Biochemist: The target is the nitrogen assimilation regulatory protein NtrX from Roseibium, possibly just one domain of it.

Target: MGMRMAQILLIDDDADLVELFADMLSHDGFKVSTAETFQAGIDLIRNGFVPDAMIVDFWIGNEDPVGFLDAVKAEHPDIPFLIISGGRDALSLEMTQAVAEISGAVVFLQKPFRRADLTSALNGILATN

Starting binder: SPLYKYDFWVEDDENGGVLVHWEAYYTINEDGTVSLQYLEADEPNISEELFDKAVREFYEQVQ

This is the structural model for those sequences.
């Protein structure tokens, strides 16, 4: 009996980047669902989709990332998060600490990164659940 | 926004000066500045130092 493919919810408002990362993860054996907004991601979860992990670009439009993490944790406290940030939108230490206080199952990955960095980080958060 | 690709070589100082090929994927912000999104080498097992050098050289070349 084979292992079930881990189901990942990838949230990023850059459609081309979403396609790139979804293709990489699918090739690495993950099943990937995507959303281009936090609200779309929450809608999927509230419609009955419960991913094994979420990969979330922290800065999406004008949406509130901390509020999003709070909302997901309130409904599904065990879903781990891989937070992606980078370039001019890199997270400060204060913001990183605030996010960690909200959700204990958070790992941060700063852009730019390699495929191996993404895969290793994702496997890491999946192994601790 | 469009995702751009840039191919370039970086010298690995710790491995006899061997040139390593990289693919950079980047976006251009509304103010015209560049944001590097993803960077991959053709070689496996790239050191953190070489990766950091590749990031620096990307921004030097693509500014």
């Amino acid at each position: 009996m084979g292992m079930r493919m881990a189901q990942i919810l990838l949230i990023d408002d850059d459609a081309d980047l979403v396609e790139l990362f979804a293709d990489m993860l699918s090739h690495d054996g993950f099943k990937v669902s995507t959303a281009e907004t936090f609200q779309a991601g929450i809608d999927l979860i509230r419609n009955g989709f419960v991913p094994d992990a979420m990969i979330v670009d922290f800065w999406i439009g004008n949406e509130d990332p901390v509020g999003f993490l709070d909302a997901v944790k309130a409904e599904h406290p065990d879903i781990p998060f891989l937070i992606i940030s980078g370039g001019r939108d890199a997270l400060s230490l204060e913001m990183t600490q605030a996010v960690a206080e909200i959700s204990g199952a958070v790992v941060f990955l700063q852009k730019p990164f390699r495929r191996a960095d993404l895969t290793s980080a994702l496997n890491g958060i999946l192994a601790t659940n | 926004s469009p995702l751009y690709k840039y191919d370039f070589w970086v010298e690995d100082d710790e491995n006899g000066g061997v040139l390593v090929h990289w693919e950079a994927y980047y976006t251009i912000n509304e103010d015209g500045t560049v944001s590097l999104q993803y960077l991959e080498a053709d070689e496996p097992n790239i050191s953190e130092e070489l990766f950091d050098k590749a990031v620096r050289e990307f921004y030097e070349q693509v500014q």

Structural biologist: The structures and effects here all come from prediction, with no binding measured.

Biochemist: What does V55E do to the binder?

Structural biologist: Val55, on the binder's helix, rests against the target's Pro112. Predicted affinity falls, and no reliable pose emerges. A charge probably suits that nonpolar ring poorly.

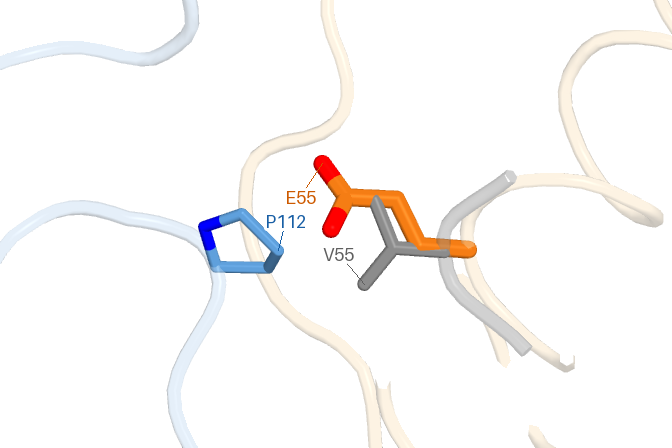
V55E beside target Pro112, with the old side chain gray, the new one orange and target residues blue. Throughout, dashed lines are the polar contacts of just the one model drawn; the text follows the consensus of the predictions, so the two can differ.

Biochemist: And L39F?

Structural biologist: Leu39, on the binder's third strand, makes a backbone hydrogen bond with target Phe113. Predicted affinity holds about level, so we keep leucine. Phenylalanine preserves the bond, as main-chain pairing allows, though binder residues 46, 51 and 55 lose some contacts.

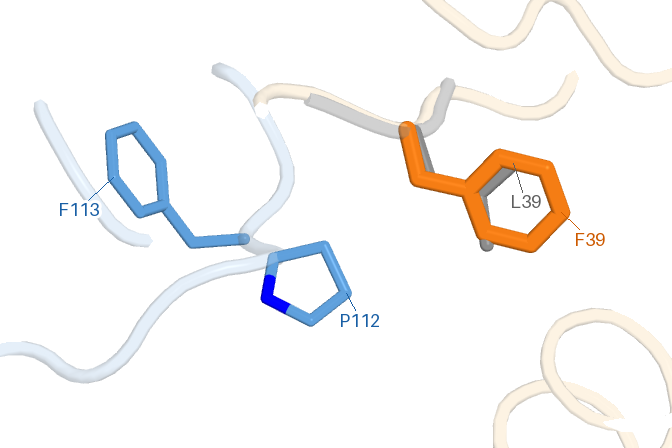
L39F with target Pro112 and Phe113.

Biochemist: What about Y38W, next door?

Structural biologist: Tyr38 lies against target Leu20, Phe21, Met24, Phe113, Arg114 and Arg115, and hydrogen-bonds to the Arg115 backbone. Predicted affinity hardly moves, so tyrosine stays. Tryptophan covers the same residues without that bond, suggesting the hydroxyl is dispensable.

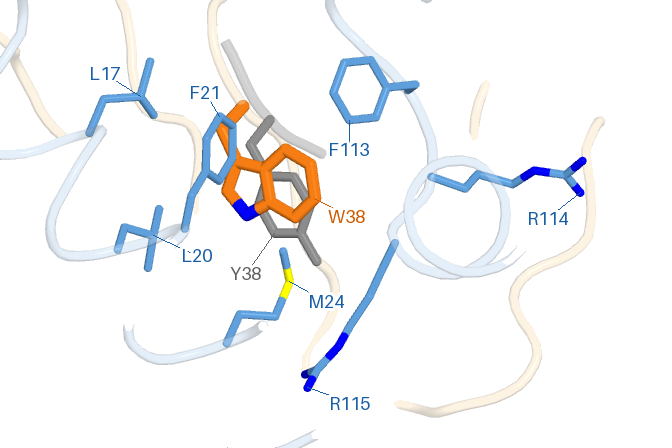
Y38W among target Leu20, Phe21, Met24, Phe113 and Arg115.

Biochemist: How does D31E fare?

Structural biologist: Asp31, in a binder loop, forms a salt bridge with target Arg88. Predicted affinity rises, and this variant becomes the working design. Glu31 has no stable partner, while binder Glu40 now touches target Arg114. These contacts don't clearly explain the gain.

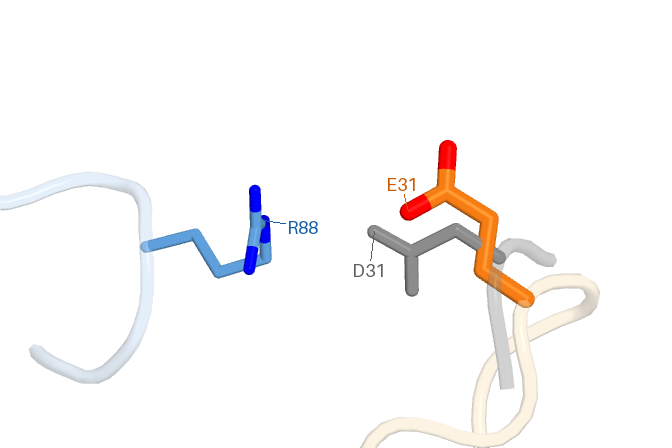
D31E near target Arg88.

Biochemist: Suppose we combine Y38R and E40Y?

Structural biologist: Tyr38 covers the target patch around Leu20, Met24 and Phe113, while Glu40 touches Arg114 and hydrogen-bonds to the Arg115 backbone. Predicted affinity falls sharply, leaving no dependable pose. Adding a positive charge and removing a negative one near the target's arginines may be unfavorable, but neither mutation can be singled out.

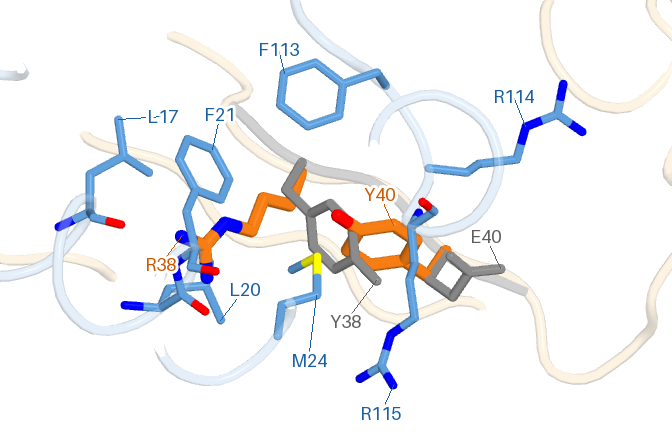
Y38R and E40Y overlaid on the earlier pose, with target Leu20, Met24, Phe113, Arg114 and Arg115.

Biochemist: And Y38V?

Structural biologist: It replaces that same broadly contacting tyrosine. Here predicted affinity rises, and we carry valine forward. It touches just target Leu20 and Met24, but binder Gln37 gains backbone pairing with Phe113, and binder Glu43 and Ile46 reach Arg114, although Leu3 and Glu40 shed some contacts. Valine favors strands and is compact, so it may let this strand settle closer than either aromatic ring does.

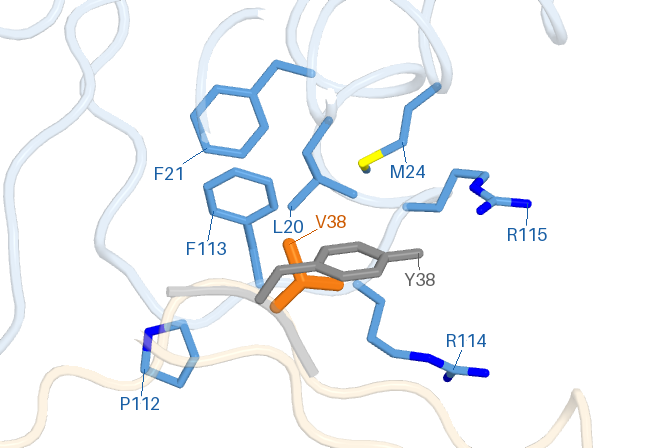
Y38V with target Leu20, Phe21, Met24 and Phe113.

Biochemist: What happens with S1R?

Structural biologist: Ser1, at the binder's N-terminus, hydrogen-bonds to target Asp14. There is a large fall in predicted affinity, and the binder's placement becomes uncertain. Arginine might seem a natural partner for aspartate, but perhaps it cannot reproduce serine's short-range geometry.

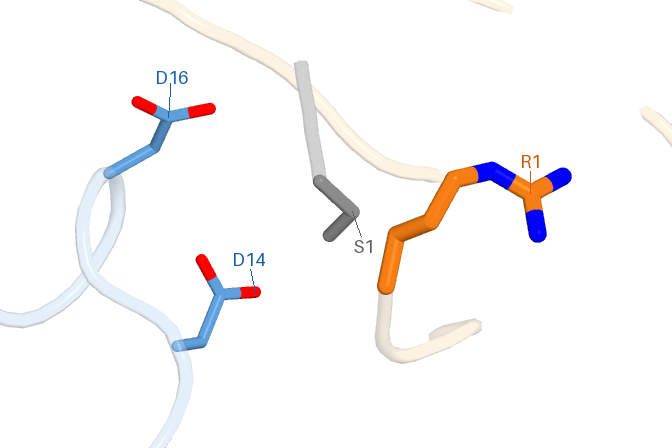
S1R near target Asp14 and Asp16.

Biochemist: And nearby, L3H?

Structural biologist: Leu3, in the binder's opening loop, leans on target Leu20. Predicted affinity falls steeply, with no trustworthy pose. The more polar histidine is probably a poor match for that greasy helix surface.

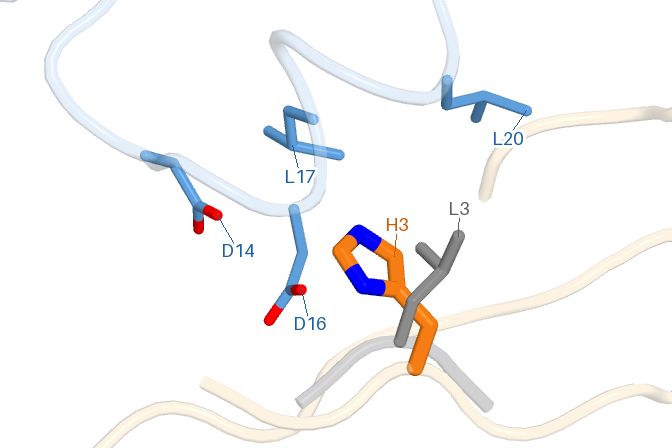
L3H overlaid on the earlier pose, with target Asp16, Leu17 and Leu20.

Biochemist: What about L39F together with I46R?

Structural biologist: Leu39 pairs with target Phe113 through its backbone, and Ile46, in a binder loop, touches target Arg114. The pair makes predicted affinity fall a long way, and no pose is convincing. Repulsion between arginines is plausible, but L39F was neutral only in an earlier design, so it could contribute too.

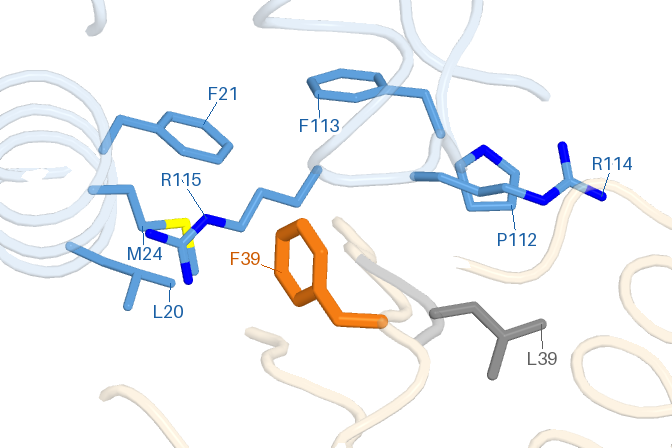
The L39F site in the variant also carrying I46R, with target Pro112, Phe113 and Arg114.

Biochemist: How about Q37R?

Structural biologist: Gln37, on the third strand, contacts target Leu17 and Lys111, hydrogen-bonds to that lysine and pairs with the Phe113 backbone. Predicted affinity falls heavily, without a credible pose. Arginine likely gives up a hydrogen-bond acceptor while bringing positive charge beside the lysine.

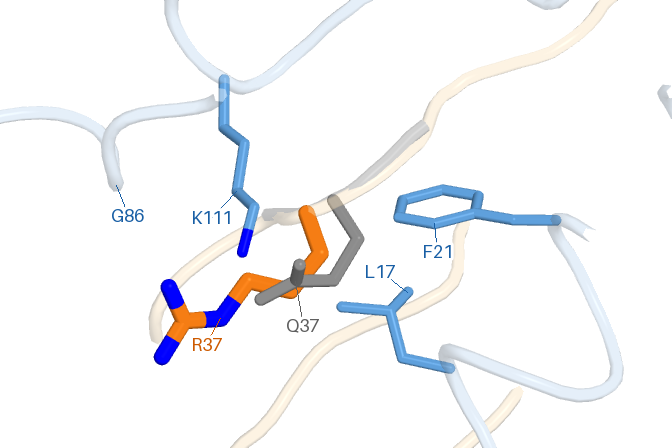
Q37R with target Leu17, Phe21 and Lys111.

Biochemist: And L39Y?

Structural biologist: Again, leucine's contact is its backbone bond to target Phe113. Predicted affinity falls markedly. Yet Tyr39 touches target Pro112, Phe113 and Arg114 and pairs with the Phe113 and Arg115 backbones, and binder Val38 gains contacts too. Binder Glu40 loses its bond to Arg115, and Ile46 leaves Arg114, but the contacts don't readily explain so large a loss.

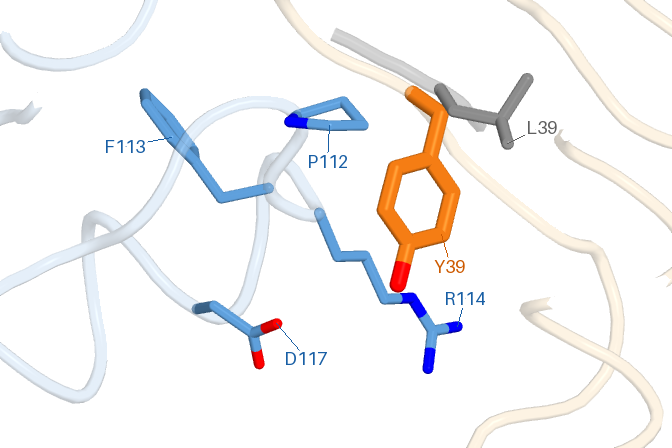
L39Y with target Pro112, Phe113, Arg114 and Asp117.

Biochemist: What do L3M and F51K do together?

Structural biologist: Leu3 meets target Leu20, and Phe51, on the binder's helix, lies against target Pro112 and Arg114. Predicted affinity falls far, and the pose is unresolved. Trading an aromatic ring for a positive charge beside arginine looks costly, though methionine may share the blame.

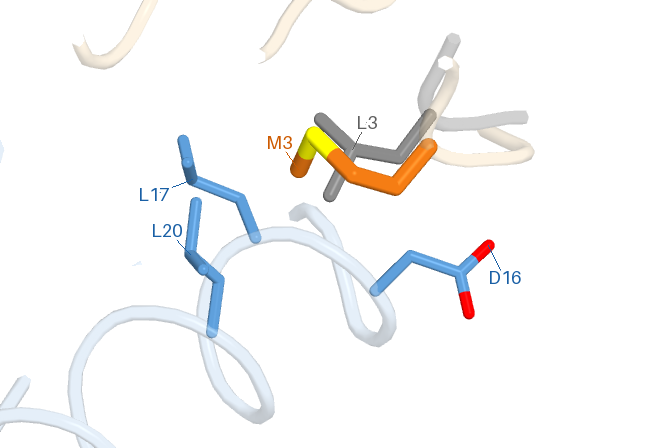
The L3M site in the variant also carrying F51K, with target Asp16, Leu17 and Leu20.

Biochemist: And A41P with P44E?

Structural biologist: Ala41, on the third strand, and Pro44, in the following loop, only graze target Arg114. Predicted affinity rises, so both join the working design. Pro41 now sits against Arg114, Glu44 makes no lasting contact, and binder Glu43 and Ile46 lose their hold on that arginine. Proline's packing or glutamate's nearby negative charge could help, but their effects can't be separated.

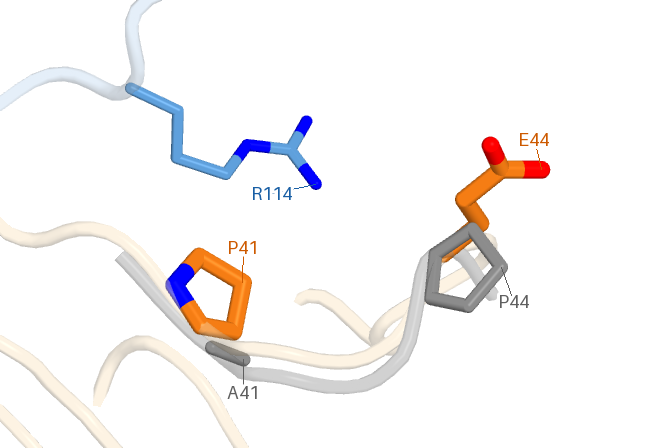
A41P and P44E near target Arg114.

Biochemist: What does L36V do?

Structural biologist: Leu36, also on the third strand, rests on target Pro112. A steep fall in predicted affinity follows, with no well-defined pose. Valine may be too short to reach the proline.

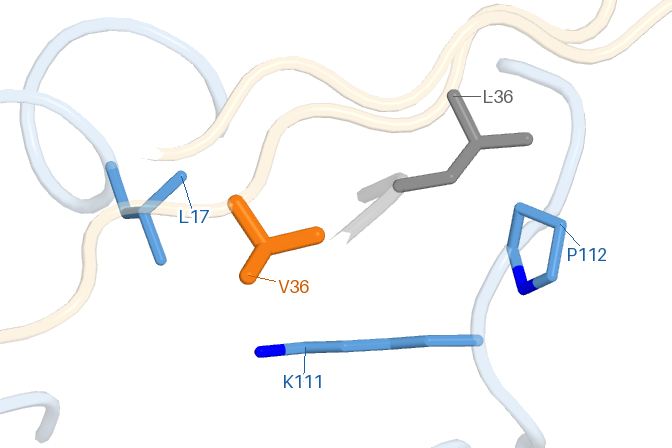
L36V overlaid on the earlier pose, with target Leu17, Lys111 and Pro112.

Biochemist: How about V38L plus L39I?

Structural biologist: Val38 now nestles against target Leu20, Met24 and Phe113, and Leu39 pairs with the Phe113 backbone. Predicted affinity falls sharply, and the docking is uncertain. Both mutations stay hydrophobic, so shape probably matters, though either could be responsible.

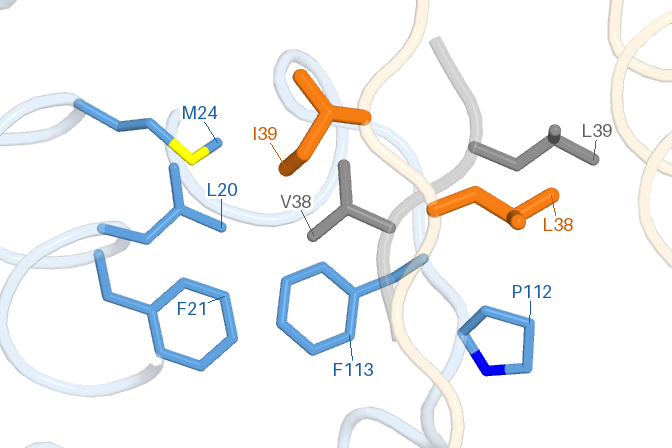
V38L and L39I with target Leu20, Met24, Pro112 and Phe113.

Biochemist: And L36V with I46V?

Structural biologist: Leu36 contacts target Pro112, while Ile46 merely brushes target Arg114. Once more, predicted affinity falls greatly. The binder shifts position, and neither valine keeps a consistent contact. L36V alone causes a large fall, so it could account for this one.

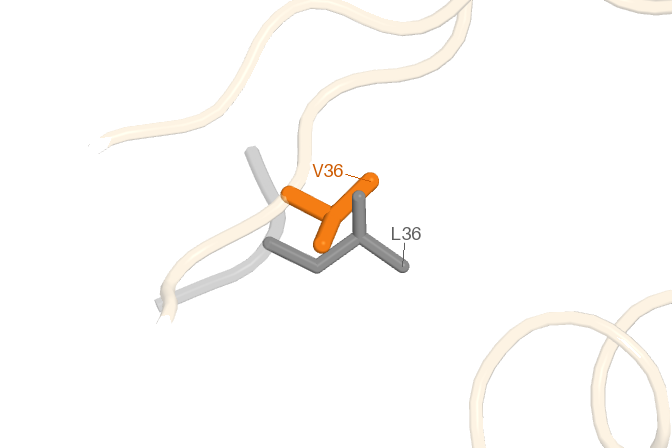
The L36V site in the variant also carrying I46V, with the earlier binder overlaid on the new pose and no target residue close enough to draw.

Biochemist: Which design comes out best overall?

Structural biologist: The one carrying D31E, Y38V, A41P and P44E. Its predicted affinity is far above the starting binder's, and its interface is confidently modelled.

Final binder: SPLYKYDFWVEDDENGGVLVHWEAYYTINEEGTVSLQVLEPDEENISEELFDKAVREFYEQVQ

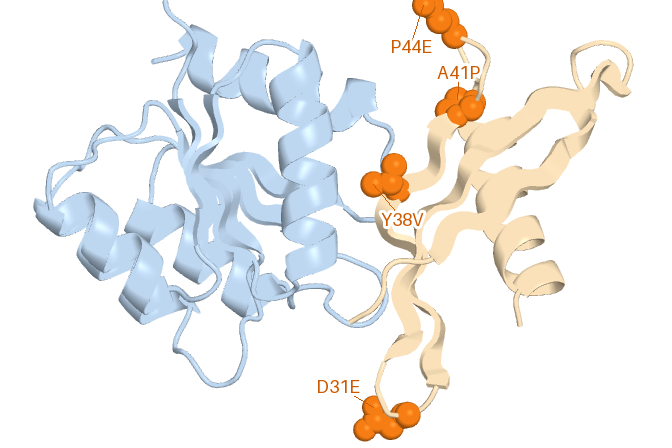
The final complex, with the target pale blue, the binder pale orange and the mutated side chains as orange spheres.

Biochemist: So what does this target want from a binder?

Structural biologist: The predictions favor a strand that pairs with the target's Phe113 backbone through binder positions 37 and 39, with Glu40 bonding to the Arg115 backbone. Along it, they favor leucine at 36 to reach target Pro112, neutral glutamine at 37 for target Lys111, compact valine at 38 against target Leu20, Met24 and Phe113, and leucine at 39.

Around that strand, they favor a small polar Ser1 for target Asp14, hydrophobic Leu3 and Tyr25 over target Leu20, and aromatic Phe51 against target Pro112 and Arg114. Binder Pro41 and Glu44 are favored as a pair near that arginine, and Glu31 is preferred even without a salt bridge.

They argue against shortening binder residue 36, placing tyrosine at 39, or putting polar residues at 3 and 55. Every variant adding arginine or lysine fares much worse, though several carry another mutation, so positive charge is best avoided, especially near the target's Lys111, Arg114 and Arg115.